Mutating an antibody Fv against a PemK-like protein

Target, a PemK-like protein from Desulfitobacteriaceae: MHWFSLGDVFYFDVGFDDIPEESKKRPAIIMIQEGEDLFILVSTTSVPPNDPPKYFDQFKIPIFNWRRSGFSKPSWGLGFKLIHVTRQELMGSVKKEDILGKIHITDFDILLSEIEHIHDN

Starting Fv, with heavy and light chains each numbered sequentially: VH: QVQLVQSGAEVKKPGSSVKVSCKASGYTFTNDYISWVRQAPGQGLEYLGIISPFTGVTNYNEKFKGRVTITADKSTSTAYMELSSLRSEDTAVYYCARDEVTDDGYYYGMAVWGQGTMVTVSS VL: DVVMTQSPLSLPVTLGQPASISCRSSQSLLDFSGNNWLYWFQQRPGQSPRRLIYKASNRDSGVPDRFSGSGSGTDFTLKISRVEAEDVGVYYCMQDYVTPETFGQGTKLEIK

A model of the two together, with the target as the first chain:
């Protein structure tokens, strides 16, 4: 049984696609923990900023150490949308095979700083 | 064709600052990362830092923390590296380099290099 | 920081003979997908570095097939099957598995 903590990276169903044949899970990162059982996640994407850039591309936060952090492709944190979950929800939906690794501390600090900037309004 | 063209050589005194430009052409500047690397005369390559030009997000080599600033101007497709509090050991050729993102989303570092900018720091 | 150690640092070679350059990293560069995030660069005198090999063994477009890369984890090798005059220069390994990106010390290849 995995004990979820800050910086854990794992596949999580964020409800992006309704196509039955495709995976609906994306890597997510635990960015904030409130007490033992409440977490705030950031979802990720492997789709780079558009050319030309669209409005929401400004919220794609680069993950420089994606290679060692469990990502299979260059990835960006989606800092616009924060996902609130409980430990029980994670334990119920995240299987051992969904666990990818731990975000590098440098990228964690960048992500946290950028999320605070995006949401400091 | 992708090209990175850097600003010209500079001679600086200790304690001053230098700002090197790196103009990109032949691709959309905002989609790829720009890295900065230097090479002291007769020495090896040393990484300074990286920028995502669209977001302006940077990551610096800790060795240079507090002295290096990397920026980008999307309107001119130009990245900049500024090194402050210059010392004689900062004498080097400074390169910008572009990471490549392929059509399938894979990312391969330092695919294209600028021609280099010689910075000489002498009393 | 990941320390990249090259051997030898100076490599005099007779034209037409093979050359081999070793690079060792202080930690594994192998990710969970089986990719080794190791690169080889060539720098001719007075020129910018040129990428030869990405992901340990993949030749860049336009790089002659006499260049080959191999290895995994912490031990990597660049081989030149038959050295030609245009191969003179300094060769660097580099990793971008984790920041900061780091380079080996360089191997100066010379024709004797």
């Amino acid at each position: 049984m995995h004990w979820f903590s800050l910086g854990d990276v794992f596949y999580f169903d964020v409800g992006f696609d309704d196509i039955p044949e495709e995976s609906k899970k994306r890597p997510a990162i635990i960015m904030i923990q409130e007490g033992e059982d409440l977490f705030i996640l950031v979802s990720t994407t492997s789709v780079p900023p558009n050319d030309p850039p669209k409005y929401f591309d400004q919220f794609k936060i680069p993950i420089f150490n994606w290679r060692r952090s469990g990502f299979s492709k260059p990835s960006w944190g989606l800092g616009f949308k924060l996902i609130h979950v409980t430990r029980q929800e994670l334990m119920g939906s995240v299987k051992k095979e969904d666990i990818l690794g731990k975000i590098h501390i440098t990228d964690f600090d960048i992500l946290l700083s950028e999320i605070e900037h995006i949401h400091d309004n | 064709q992708v090209q990175l063209v850097q600003s010209g050589a500079e001679v600086k005194k200790p304690g001053s600052s230098v700002k090197v430009s790196c103009k990109a052409s032949g691709y959309t500047f905002t989609n790829d990362y720009i890295s900065w690397v230097r090479q002291a005369p007769g020495q090896g390559l040393e990484y300074l830092g990286i920028i995502s030009p669209f977001t302006g997000v940077t990551n610096y080599n800790e060795k240079f923390k507090g002295r290096v600033t990397i920026t980008a101007d999307k309107s001119t497709s130009t990245a900049y590296m500024e090194l402050s509090s210059l010392r004689s050991e900062d004498t080097a050729v400074y390169y910008c380099a572009r990471d490549e993102v392929t059509d399938d989303g894979y990312y391969y570092g330092m695919a294209v290099w600028g021609q280099g900018t010689m910075v000489t720091v002498s009393s | 920081d990941v320390v990249m150690t090259q051997s030898p640092l100076s490599l005099p070679v007779t034209l037409g003979q093979p050359a081999s350059i070793s690079c060792r990293s202080s930690q594994s560069l192998l990710d969970f997908s089986g990719n080794n995030w190791l690169y080889w660069f060539q720098q001719r005198p007075g020129q910018s570095p040129r990428r030869l090999i990405y992901k340990a063994s993949n030749r860049d477009s336009g790089v002659p097939d006499r260049f080959s890369g191999s290895g995994s984890g912490t031990d990597f090798t660049l081989k030149i099957s038959r050295v030609e005059a245009e191969d003179v220069g300094v060769y660097y390994c580099m990793q971008d598995y984790v920041t900061p990106e780091t380079f080996g010390q360089g191997t100066k290849l010379e024709i004797k």

Every structure and binding effect described here is computed, and none has been checked by experiment.

1. Heavy Tyr106 rests against target Lys73, and light Thr99 hydrogen-bonds to target Asn65. What do heavy Y106L and light T99E do together? Prediction: binding is much weaker than for the starting design, which remains the incumbent, or best design so far. The mutant has no reliable placement on the target. Losing the aromatic ring or putting a long, charged glutamate beside Asn65 could be responsible.

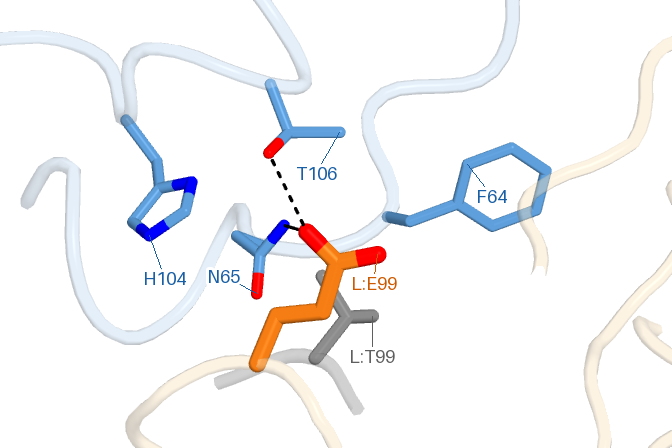
Light T99E near target Phe64, Asn65, His104 and Thr106, with the old side chain gray, the new one orange and target residues blue. These views use one predicted model apiece and draw its polar contacts as dashes; the discussion ignores those that don't recur across predictions.

2. Heavy Asn31 grazes target residues Pro49 to Asp51, heavy Val57 meets target Pro62, Phe64 and Glu114, and heavy Tyr107 lies on target Pro74. How does a mutant with heavy N31L, V57F and Y107Q fare? Prediction: affinity decreases. Its contacts are uncertain, but phenylalanine may crowd the valine's space, or glutamine may cover proline less well than a ring does.

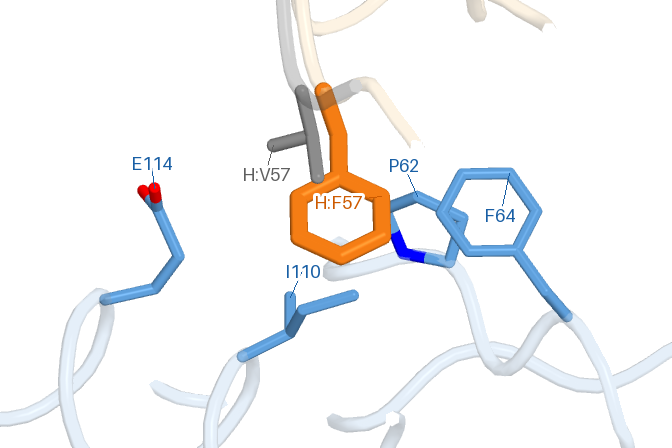
Heavy V57F, overlaid on the earlier pose, with target Pro62, Phe64, Ile110 and Glu114.

3. Light Phe32 touches target Gly70, while light Trp37 packs against target Trp66 and Arg67. What follows from light F32Y and W37R? Prediction: binding is greatly reduced. No dependable complex emerges. One plausible cause is that a positive charge replaces a broad aromatic surface next to the already positive Arg67.

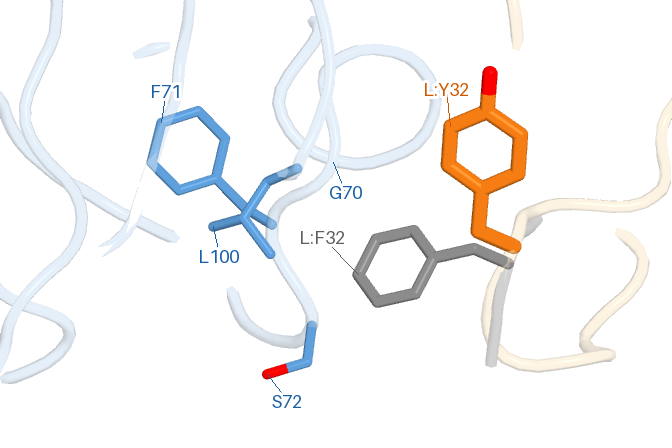
Light F32Y, overlaid on the earlier pose, with target Gly70, Phe71, Ser72 and Leu100.

4. Heavy Phe54 sits against target Pro53, Asp57 and Gln58, and light Val98 against target Arg68 and His104. What happens with heavy F54K and light V98P? Prediction: affinity decreases sharply. The binding geometry is unresolved. Lysine may be a poor substitute for a flat ring, even near an aspartate, and proline may distort CDR-L3.

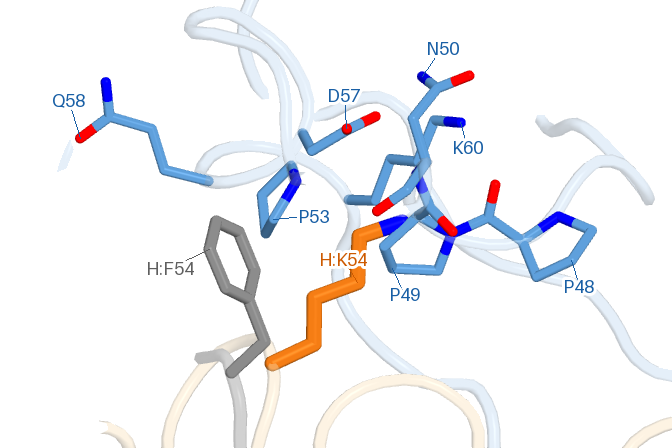
Heavy F54K, overlaid on the earlier pose, with target residues including Pro49, Pro53, Asp57 and Gln58.

5. Heavy Tyr33 contacts target Pro62 and Phe64, light Ser33 skims target Ser72, and light Val98 meets target Arg68 and His104. What is the effect of heavy Y33F with light S33N and V98T? Prediction: binding is stronger, and this mutant becomes the incumbent. Heavy Phe33 keeps the tyrosine's partners, and light Asn33 settles against Ser72. Light Thr98 gives up His104 but hydrogen-bonds to target Asn65 and Arg68. Threonine adds a hydroxyl to a valine-like shape, which probably suits these polar neighbors, although any of the three mutations could contribute.

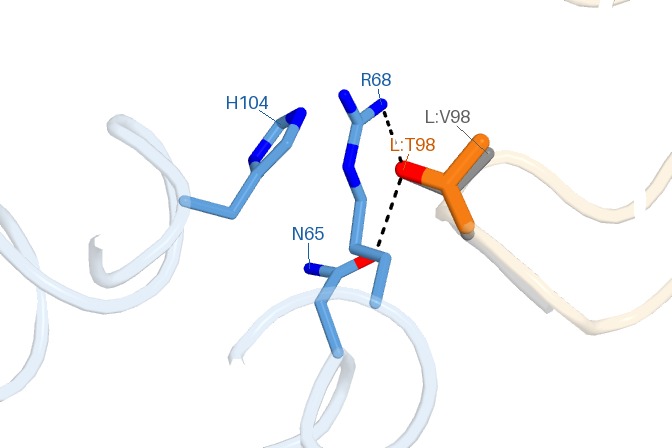
Light V98T with target Asn65, Arg68 and His104.

6. Heavy Asp32 makes no lasting contact with the target. What does heavy D32H do by itself? Prediction: binding is much weaker. The Fv cannot be placed with confidence, and contacts do not explain the loss. The aspartate may help shape CDR-H1, which carries the neighboring heavy Phe33.

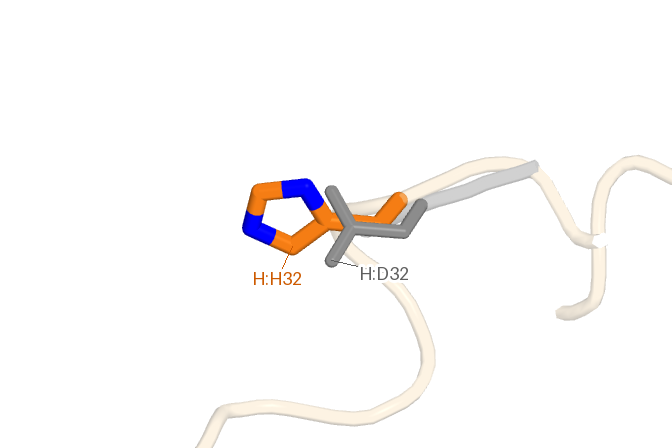
Heavy D32H, with no target residue near enough to draw.

7. Heavy Thr28 leans on target Asp51, and heavy Phe54 on target Pro53, Asp57 and Gln58. How do heavy T28E and F54M affect binding? Prediction: there is a large decrease in affinity. With no trustworthy pose, the reasons are tentative: glutamate may repel Asp51, and flexible methionine may not reproduce the ring's packing.

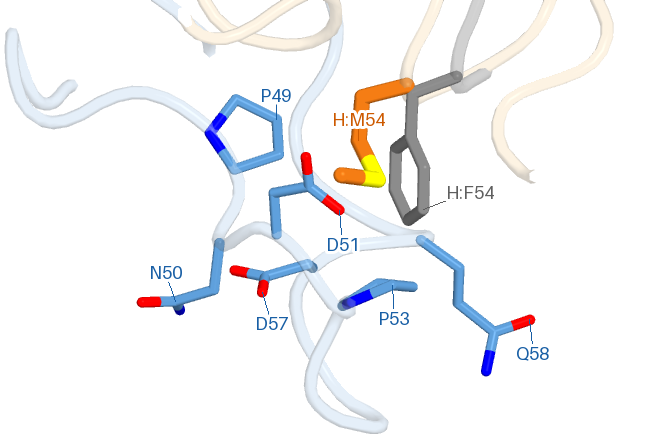
Heavy F54M with target Pro49, Asn50, Asp51, Pro53, Asp57 and Gln58.

8. Heavy Phe33 covers target Pro62 and Phe64, and light Thr98 hydrogen-bonds to target Asn65 and Arg68. What if heavy F33Y and light T98V restore the starting residues? Prediction: binding is strongly reduced. Heavy Tyr33 keeps the packing and adds a hydrogen bond to target Trp76, while light Val98 still touches Arg68 but lacks the threonine's hydrogen bonds. Heavy Tyr106 and Tyr107 also lose target Lys73 and Trp76, respectively. This suggests that heavy Phe33, light Thr98 or both matter in mutant 5, and that light S33N alone is not enough.

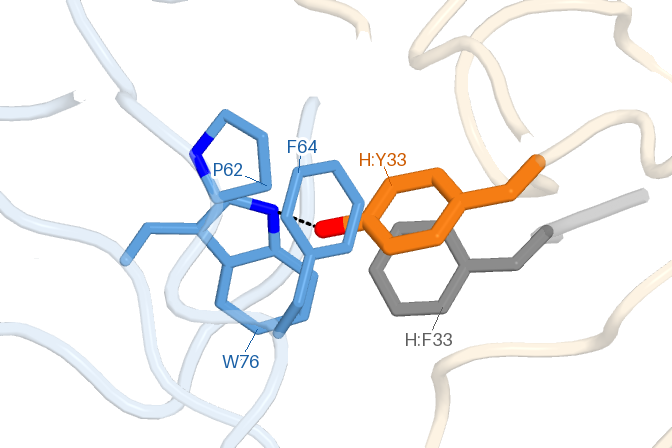
Heavy F33Y with target Pro62, Phe64 and Trp76.

9. Light Trp37 lies against target Trp66 and Arg67. What does light W37R do alone? Prediction: affinity decreases steeply. Modeling yields no convincing complex. This patch seems to need the aromatic surface, to reject another positive charge, or both. W37R could therefore account for mutant 3, leaving the effect of light F32Y unknown.

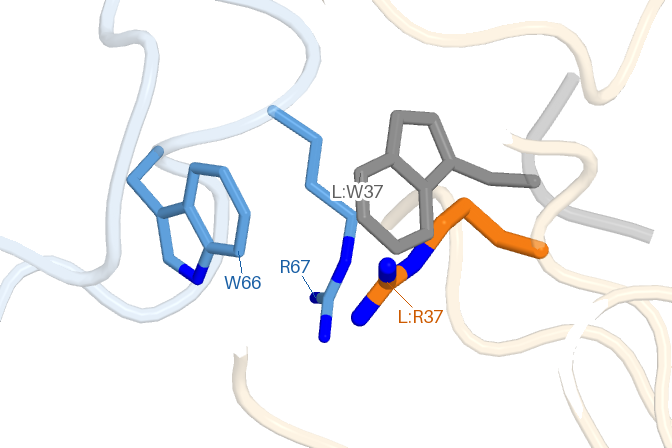
Light W37R with target Trp66 and Arg67.

10. Heavy Ile50 packs against target Phe64, heavy Asp104 brushes target Lys73, and light Thr99 holds target Asn65 through packing and a backbone hydrogen bond. What comes of heavy I50L and D104W with light T99H? Prediction: much weaker binding results. The new contacts cannot be assigned reliably. Histidine may fit poorly beside Asn65, as glutamate may in mutant 1, but leucine's different branching or tryptophan's bulk could also be the cause.

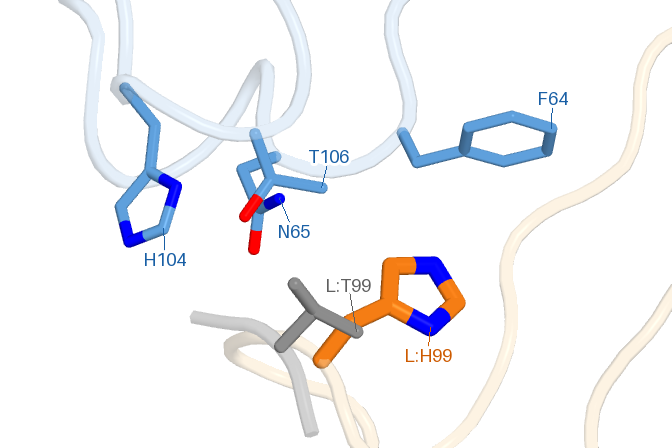
Light T99H with target Phe64, Asn65, His104 and Thr106.

11. Heavy Asn31 only just reaches target residues Pro49 to Asp51, and heavy Thr55 has faint contact with target Lys60 and Pro62. What do heavy N31V and T55W bring? Prediction: binding is reduced. Heavy Val31 packs against Asp51, while heavy Trp55 lies on target Gln58 and Phe59 and hydrogen-bonds to the Gln58 backbone. Heavy Val57 gains target Ile110 and heavy Asn59 bonds to target Thr106, but heavy Tyr106 loses target Lys73. These contacts, mostly gains, do not readily explain the decrease.

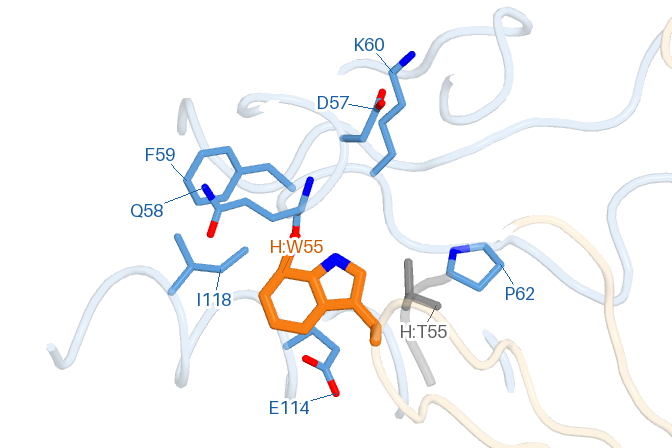
Heavy T55W with target residues including Gln58, Phe59, Lys60 and Pro62.

12. Light Tyr97 rests on target Arg67 and Arg68, while light Glu101 has no steady target partner. How does binding respond to light Y97W and E101L? Prediction: affinity increases, making this mutant the incumbent. Light Trp97 meets the same arginines, and light Leu101 likewise lacks a steady partner. Heavy Val57 takes over contact with target Ile110 from heavy Asn59, which gains a hydrogen bond to target Thr106. The larger ring may cover the arginines better, or replacing the charged glutamate may indirectly settle the binding loops.

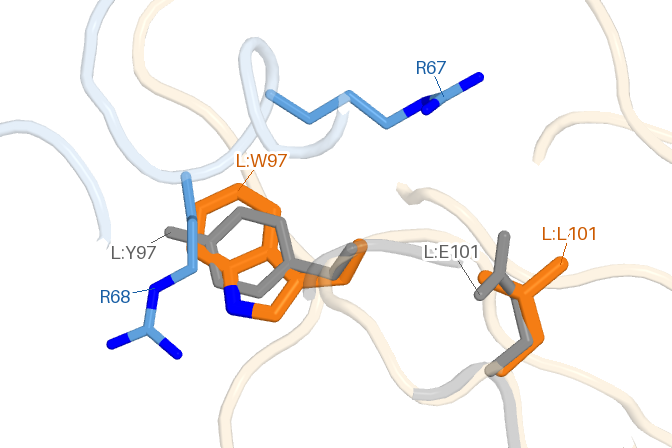
Light Y97W and E101L with target Arg67 and Arg68.

13. Heavy Tyr106 now touches target Trp66 and hydrogen-bonds to the backbone of target Ser72. What is the effect of heavy Y106G? Prediction: binding is improved, and the mutant takes over as incumbent. Heavy Gly106 merely grazes target Pro74, but heavy Val101 now packs against that proline and heavy Tyr107 reaches Trp66. Tyr107 gives up target Trp76 and a backbone hydrogen bond to target Arg67, and heavy Val57 loses target Ile110. Small, flexible glycine probably lets CDR-H3 rearrange so that its neighbors fit better.

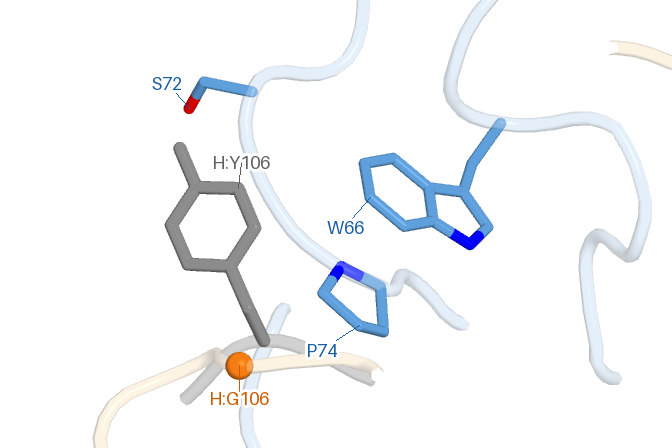
Heavy Y106G with target Trp66, Ser72 and Pro74.

14. Heavy Phe54 contacts target Pro49, Pro53, Asp57 and Gln58, heavy Tyr107 spans target Trp66, Arg67 and Pro74, and light Thr98 bonds to target Asn65 and Arg68. What happens with heavy F54K and Y107F plus light T98F? Prediction: binding is far weaker. No pose is well supported. The mutant removes a ring at heavy 54 and hydroxyls at heavy 107 and light 98, where it also adds bulk, and any of these may hurt.

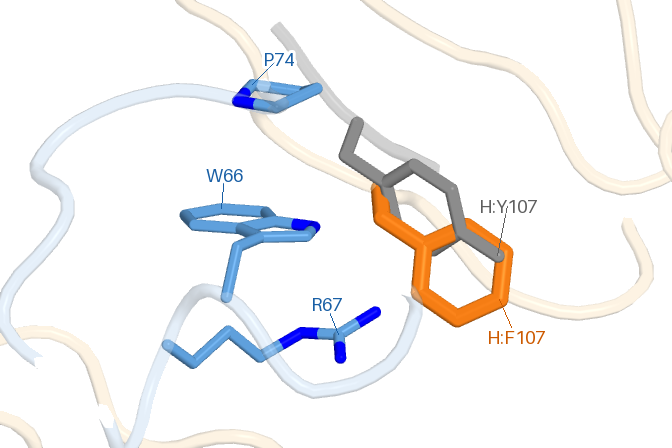
Heavy Y107F, overlaid on the earlier pose, with target Trp66, Arg67 and Pro74.

15. Light Trp97 lies against target Arg67 and Arg68. What if light W97Y brings back the tyrosine? Prediction: binding is essentially unchanged, and the incumbent stays. Light Tyr97 meets the same arginines, and light Asp96 gains packing against Arg67. Either ring seems to serve, which points to light E101L as the likelier source of the gain in mutant 12.

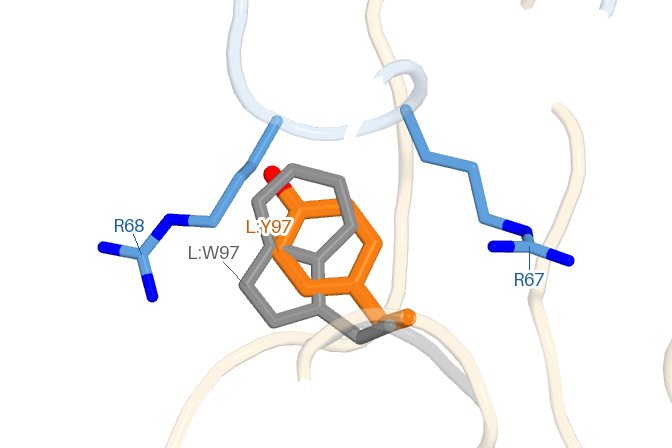
Light W97Y with target Arg67 and Arg68.

The best design overall is mutant 13, which carries heavy Y33F and Y106G with light S33N, Y97W, V98T and E101L. Its interface is modeled with confidence, and its predicted binding is much stronger than the starting design's.

Final Fv: VH: QVQLVQSGAEVKKPGSSVKVSCKASGYTFTNDFISWVRQAPGQGLEYLGIISPFTGVTNYNEKFKGRVTITADKSTSTAYMELSSLRSEDTAVYYCARDEVTDDGGYYGMAVWGQGTMVTVSS VL: DVVMTQSPLSLPVTLGQPASISCRSSQSLLDFNGNNWLYWFQQRPGQSPRRLIYKASNRDSGVPDRFSGSGSGTDFTLKISRVEAEDVGVYYCMQDWTTPLTFGQGTKLEIK

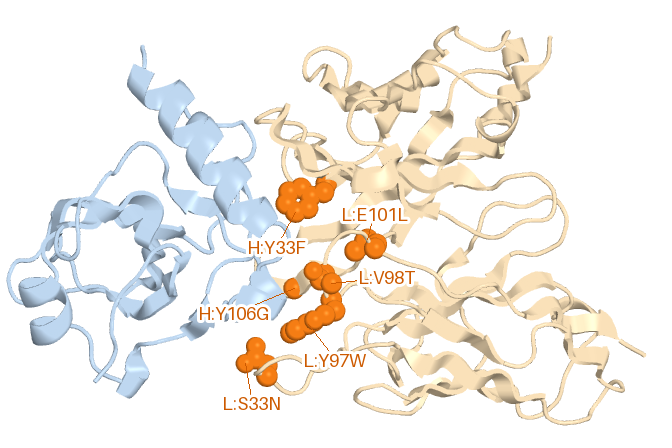
The whole final complex, with the target pale blue, the binder pale orange and side chains that differ from the start as orange spheres.

For this target, the predictions favor nonpolar side chains over target Pro62 and Phe64, supplied by heavy Phe33, Ile50 and Val57. They favor aromatic rings against target Trp66, Arg67 and Arg68: light Trp37, probably heavy Tyr107, and tyrosine or tryptophan at light 97. Heavy Phe54 appears to suit target Pro49 and Pro53, although it is never changed alone. Glycine is preferred to tyrosine at heavy 106, with heavy Val101 covering target Pro74 and Trp76.

Polar contacts complete the favored interface. Light Asp96 forms a salt bridge with target Arg67, and the small, hydroxyl-bearing light Thr98 and Thr99 hydrogen-bond to target Asn65, with Thr98 also reaching target Arg68. Heavy Thr28, heavy Asn59 and light Asn33 bond to target Asp51, Thr106 and the Ser72 backbone, respectively. Away from direct contact, leucine seems preferable to glutamate at light 101.

The predictions argue most clearly against arginine at light 37 and histidine at heavy 32. More tentatively, because these mutations come in combinations, they discourage replacing heavy Phe54, placing an acid beside target Asp51, putting proline at light 98, and adding bulk at heavy 55 or 57 or at light 98 or 99.